# Shaping a minibinder against a sulfur carrier protein

The starting design is a 90-residue minibinder that lays its β-sheet against the molybdopterin synthase sulfur carrier subunit from Desulfitibacter.

Target sequence: MSKARIKIKFFAVTAIEVGAKEKILTVSKDLNEALKEIEKIINWPLKSNLEKNRICLMLNGRAVKMPIEKRALVDGDVMALIPIMGGG

Starting design: DDDSYEITIRDLGKSYSVLLRDLDDGREYNFLVKSVDVKIKKDEVELTVTFSGEDGDDDSYTFKFDTDEDDDDDVEVKSKGNTLTIKILN

The predicted pose of the binder on its target:
């Protein structure tokens, strides 16, 4: 199984709910599989919040669009979960 | 791979509202932040936001928006009242 060592950062209320500002994880290089693994590790409803547009998933400073298409992670990639505020 | 974006920054007094609008698919991301900094570079726009932390432990994140350095007017900047708008057209 191909894995990548990545950093994932959590901002604002997301950091409080996860209980961390960042984690360094070794996860699948397939982004979809990695997100499943991350959700289990952080025990936080990552997929649901992405689907409901409650958080923005960033990869190396750029937004990852939904639905998540096939994408490979590499060692040193930086992900971020940033809560989306507002909206009616 | 150059997406078009509109960045709207509103000064709310004690904080800022930052709205990122993807002009290709209409998707919007609205953030409430303590501070914001914009750098317009030759081939990208960098938007750095700072989130308030407990006990002054603030944390910052930098958004990157690719621009075409060979297109003179692909970045438009407007300021009106408490609002700064940056439009990136690719």
């Amino acid at each position: 199984m191909s894995k990548a060592r990545i950093k994932i950062k959590f901002f604002a209320v997301t950091a409080i709910e996860v209980g961390a500002k960042e984690k360094i994880l070794t996860v699948s290089k397939d982004l979809n599989e990695a997100l499943k693994e991350i959700e289990k590790i952080i025990n936080w409803p990552l997929k649901s919040n992405l689907e409901k547009n409650r958080i923005c998933l960033m990869l190396n400073g750029r937004a990852v669009k939904m639905p998540i298409e096939k994408r490979a992670l590499v060692d040193g990639d930086v992900m971020a979960l940033i809560p989306i505020m507002g909206g009616g | 791979d150059d997406d078009s974006y509109e960045i709207t920054i509103r000064d709310l007094g004690k904080s800022y509202s930052v709205l990122l609008r993807d002009l290709d698919d209409g998707r919007e991301y609205n953030f409430l932040v303590k501070s914001v900094d914009v750098k317009i570079k030759k081939d990208e726009v960098e938007l750095t936001v700072t989130f308030s932390g407990e006990d002054g432990d603030d944390d910052s994140y930098t958004f990157k928006f690719d621009t075409d350095e060979d297109d003179d007017d692909d970045v438009e900047v407007k300021s009106k009242g408490n609002t700064l708008t940056i439009k990136i057209l690719n």

The binder's Tyr29, Phe31, Phe51, Tyr61 and Phe63 cover a hydrophobic target patch that includes Phe11, Cys56, Met58, Ile82 and Ile84. Around it, binder aspartates pair with the target's Lys21, Arg62 and Lys65. All structures and binding effects here, however plausible, are computed rather than measured.

## N30S+D66K

Problem: What's the likely effect of N30S+D66K on the starting design?

Solution: A predicted loss in binding. Binder Ser30 keeps the backbone hydrogen bond to target Met85, but Lys66 replaces a salt bridge to target Arg62 with a like charge. Repulsion is the probable cause, though neither mutation is tested alone.

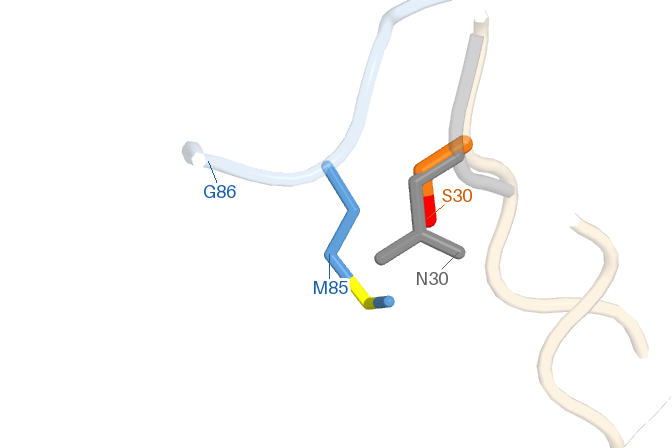
N30S beside target Met85 and Gly86, with the old side chain gray, the new one orange and target residues blue. Throughout, dashed lines are the polar contacts of just the one model drawn; the text goes by what most predictions agree on, which may be fewer bonds.

## F51A+F63V

Problem: What's the binding verdict on F51A+F63V?

Solution: Unfavorable, with much weaker predicted binding. In the current lead, Phe51 touches target Phe11 and Ile82, while Phe63 touches Met58 and Ile82. Shrinking both probably hollows out the interface, but the mutant cannot be placed reliably.

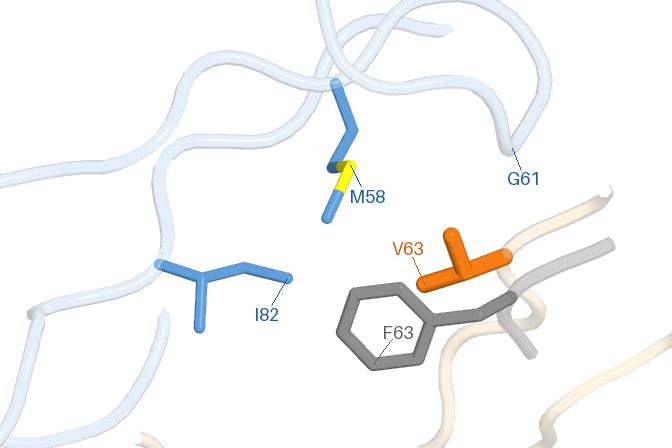
F63V beside target Met58, Gly61 and Ile82.

## G53D

Problem: Should the G53D mutant bind worse than the current lead?

Solution: No, it is expected to bind about the same. Binder Gly53 has no lasting contact, whereas Asp53 forms a salt bridge with target Lys21. The cost of shedding water may offset that attraction. The mutation is not kept here.

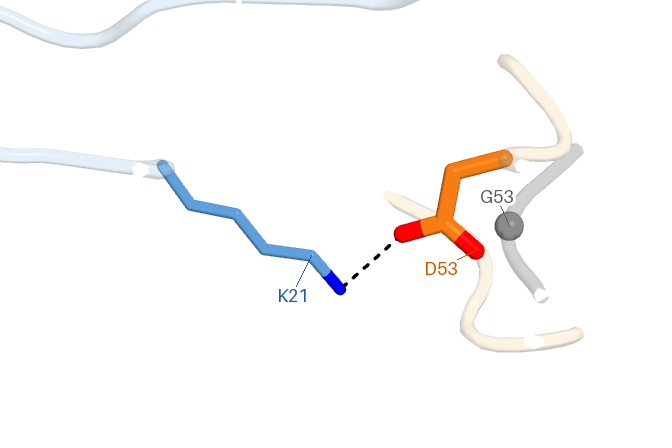
G53D beside target Lys21.

## N30K

Problem: Is N30K a help, a hindrance or neither for binding?

Solution: Neither, as modelled, so the current lead stays. Lys30 preserves the packing and hydrogen bond with target Met85, and binder Tyr29 gains contact with target Ala63. The hydrogen bond joins backbones, which may explain the tolerance.

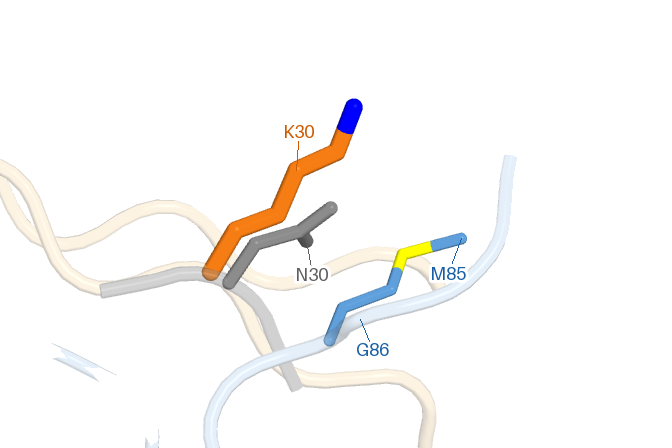
N30K beside target Met85 and Gly86.

## D3Q

Problem: Is D3Q affinity-enhancing, affinity-reducing or neutral?

Solution: It is predicted to be neutral and is not kept. The binder loop trades its salt bridge with target Lys65 for a hydrogen bond and packing against the same residue, apparently an even exchange.

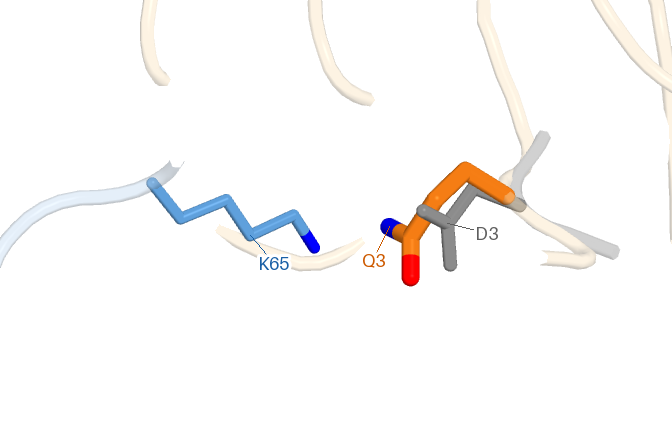
D3Q beside target Lys65.

## R27L+E44R+F51Y

Problem: Does R27L+E44R+F51Y enhance binding?

Solution: No, predicted binding falls sharply. In the current lead, Arg27 hydrogen-bonds to target Asn53 and leans on Met66, Glu44 grazes target Arg62, and Phe51 meets target Phe11 and Ile82. A lost hydrogen bond, charge repulsion or a buried hydroxyl could each hurt. The mutant has no dependable pose, and the blame cannot be divided.

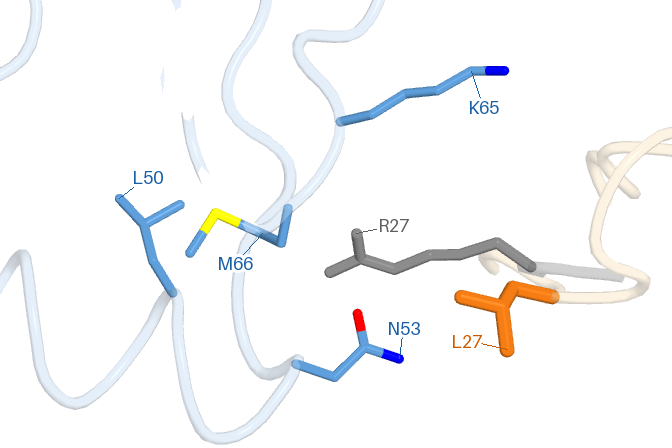
R27L, laid onto the earlier design's pose, beside target Leu50, Asn53, Lys65 and Met66.

## D25S+T62I+D74N

Problem: What's the likely effect of D25S+T62I+D74N?

Solution: A predicted gain in binding, and this mutant becomes the current lead. Binder position 25 loses a faint contact with target Lys65, position 62 still only brushes target Gly61, and position 74 makes no lasting contact either way. These contacts do not explain the gain.

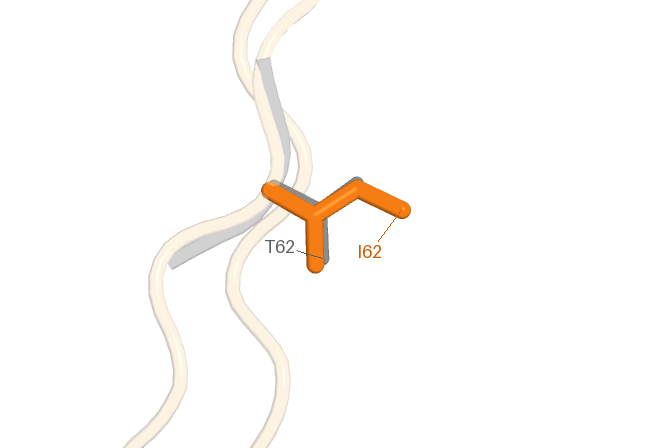
T62I, with no target residue near enough to draw.

## D66E

Problem: What's the binding verdict on D66E?

Solution: Unfavorable, with weaker predicted binding. Binder Glu66 retains the salt bridge to target Arg62 and adds packing against it, so no lost contact accounts for the drop. Perhaps the shorter aspartate holds the pair with less strain.

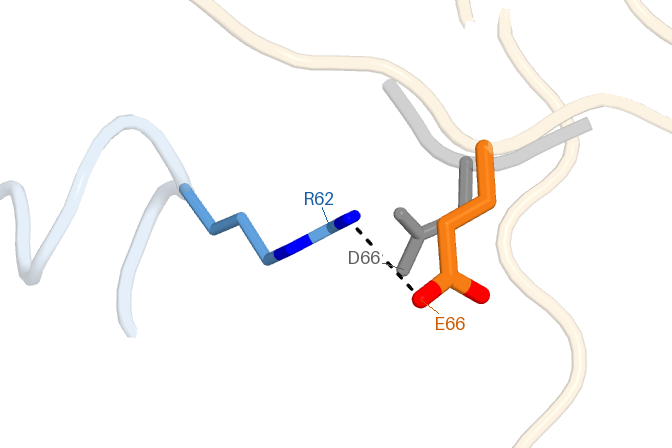
D66E beside target Arg62.

## F31Y

Problem: Should the F31Y mutant bind worse than the current lead?

Solution: Yes, it is expected to bind far worse. Binder Phe31, on strand 3, nestles among target Cys56, Ile82, Pro83 and Ile84, while the mutant finds no convincing placement. Tyrosine adds only a hydroxyl, suggesting that this nonpolar site lacks the room or a hydrogen-bond partner for it.

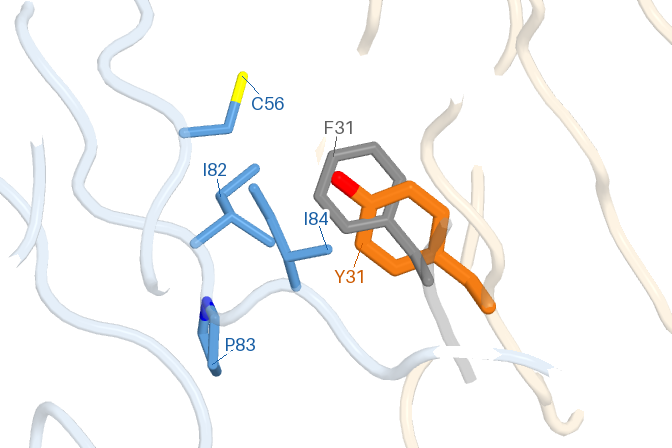
F31Y beside target Cys56, Ile82, Pro83 and Ile84.

## G53D+F63M

Problem: Is G53D+F63M a help, a hindrance or neither?

Solution: A large help to predicted binding, and both mutations join the current lead. Asp53 pairs with target Lys21, while Met63 keeps contact with target Met58 but leaves Ile82. Binder Phe31 trades target Pro83 and Ile84 for Met58. Because G53D alone is neutral in the starting design, repacking around the flexible methionine is a plausible cause, although the two mutations may act together.

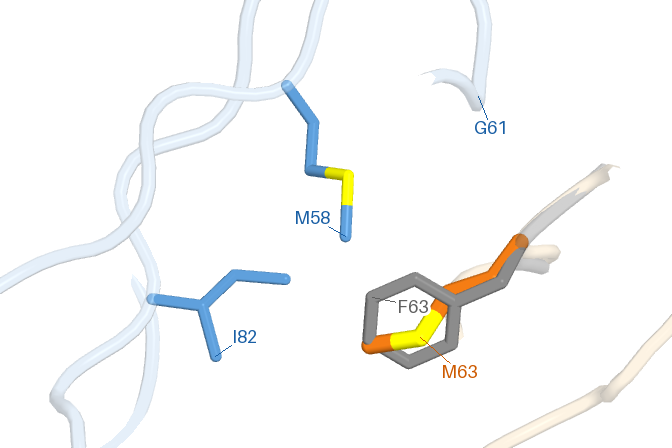
F63M beside target Met58, Gly61 and Ile82.

## R27W+F31Y+D66N

Problem: Is R27W+F31Y+D66N affinity-enhancing, affinity-reducing or neutral?

Solution: Strongly affinity-reducing, by prediction, with no trustworthy pose. In the current lead, Arg27 bonds to target Asn53, Phe31 meets target Cys56, Met58 and Ile82, and Asp66 pairs with target Arg62. F31Y may suffice for the loss, given its earlier result, but removing either charge could contribute.

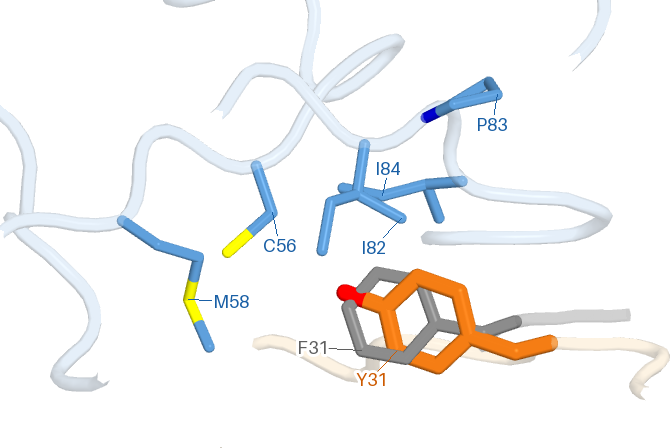
F31Y beside target Cys56, Met58, Ile82, Pro83 and Ile84.

## Y29M

Problem: Does Y29M enhance binding?

Solution: Yes, it enhances computed binding and is carried forward. Like the tyrosine, Met29 rests against target Cys56 and Ile84. Binder Arg27 gains a hydrogen bond to the backbone of target Val64, Lys64 settles against target Gly61, and Phe31 exchanges target Met58 for Pro83. The slimmer side chain may let the sheet seat better.

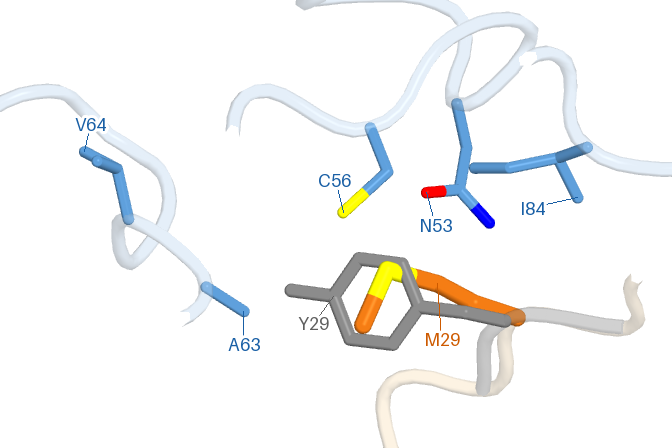
Y29M beside target Asn53, Cys56, Ala63, Val64 and Ile84.

## M29Y+D37K

Problem: What's the likely effect of M29Y+D37K?

Solution: A predicted loss in binding. The restored Tyr29 adds contact with target Ala63, but the contacts just gained by binder Arg27, Phe31 and Lys64 disappear. Binder position 37 has no lasting target contact either way, so the reversion is the likelier cause.

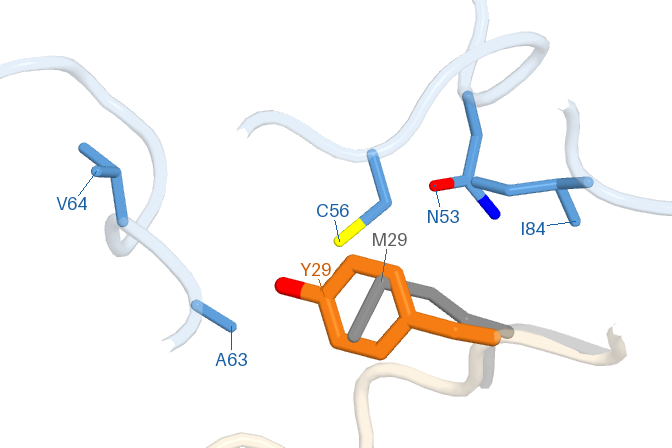
M29Y beside target Asn53, Cys56, Ala63, Val64 and Ile84.

## R27I

Problem: What's the binding verdict on R27I?

Solution: Unfavorable, with weaker modelled binding. Binder Arg27 hydrogen-bonds to target Asn53 and the Val64 backbone and lies against Met66. Ile27, short and nonpolar, merely skims Asn53. A new salt bridge between binder Asp59 and target Lys9 apparently cannot compensate.

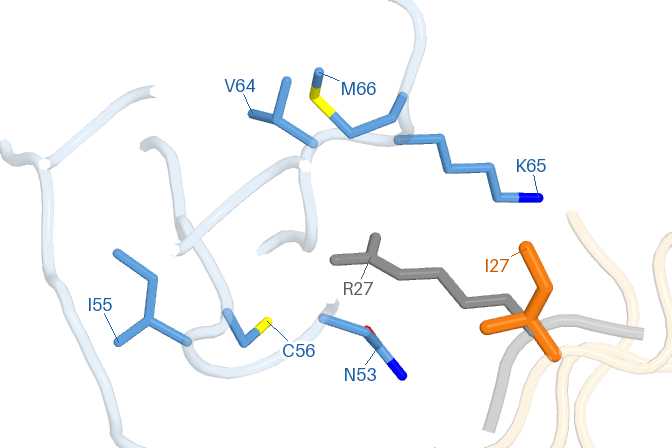
R27I beside target residues including Asn53, Val64 and Met66.

## S52K+N90Q

Problem: Should the S52K+N90Q mutant bind worse than the current lead?

Solution: No, predicted binding is about the same, and the current lead stays. Neither position engages the target consistently, before or after. Binder Leu32 loses contact with target Met85 at no apparent cost.

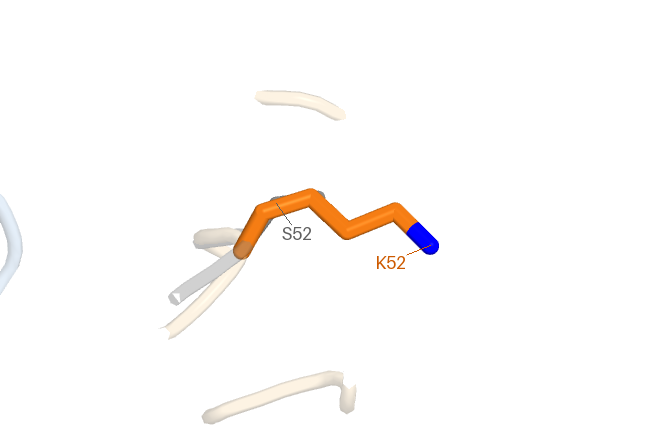
S52K, with no target residue near enough to draw.

## D22N+K64I

Problem: Is D22N+K64I a help, a hindrance or neither?

Solution: Neither, by prediction, so it is not kept. Asn22 gives up the salt bridge to target Lys65, and binder Asp3 loses its packing there. Ile64 keeps the backbone hydrogen bond to target Gly61 while removing a positive charge near target Arg62. These effects may cancel, or each may be small.

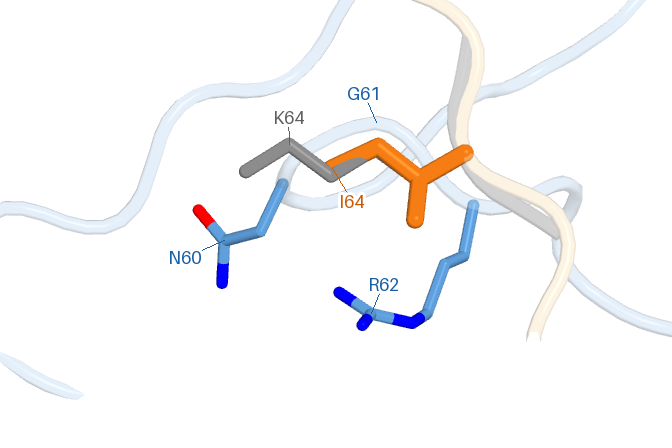
K64I beside target Asn60, Gly61 and Arg62.

## What this target wants

The best design carries D25S+Y29M+G53D+T62I+F63M+D74N. Its interface is confidently modelled, and it is predicted to bind far better than the start.

Final design: DDDSYEITIRDLGKSYSVLLRDLDSGREMNFLVKSVDVKIKKDEVELTVTFSDEDGDDDSYIMKFDTDEDDDDNVEVKSKGNTLTIKILN

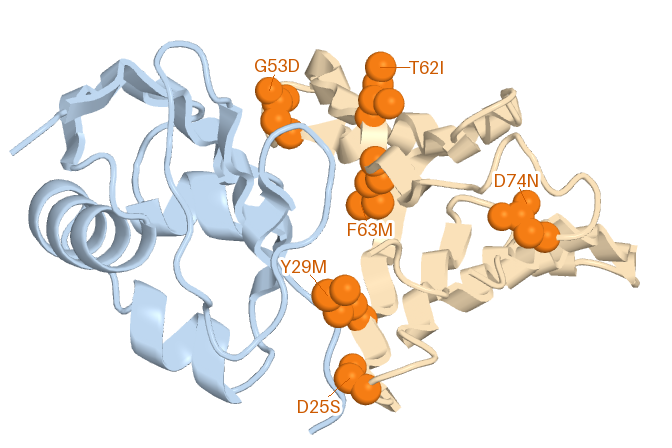
The final complex, with the target pale blue, the binder pale orange and side chains that differ from the start as orange spheres.

The predictions favor a hydrophobic center, with binder Phe31, Phe51 and the unvaried Tyr61 gathered around target Ile82. Flexible methionine is preferred to tyrosine at binder position 29, and also suits position 63 in combination with Asp53. At the rim, they favor Arg27 reaching target Asn53 and Val64, and a short acidic Asp66 facing target Arg62. Binder positions 30 and 64 hydrogen-bond through their backbones and tolerate some substitution, while either salt bridge to target Lys65 appears replaceable.

The predictions argue against a hydroxyl on the ring at position 31, a short nonpolar residue at 27, lengthening Asp66 or reversing its charge, and shrinking positions 51 and 63 together.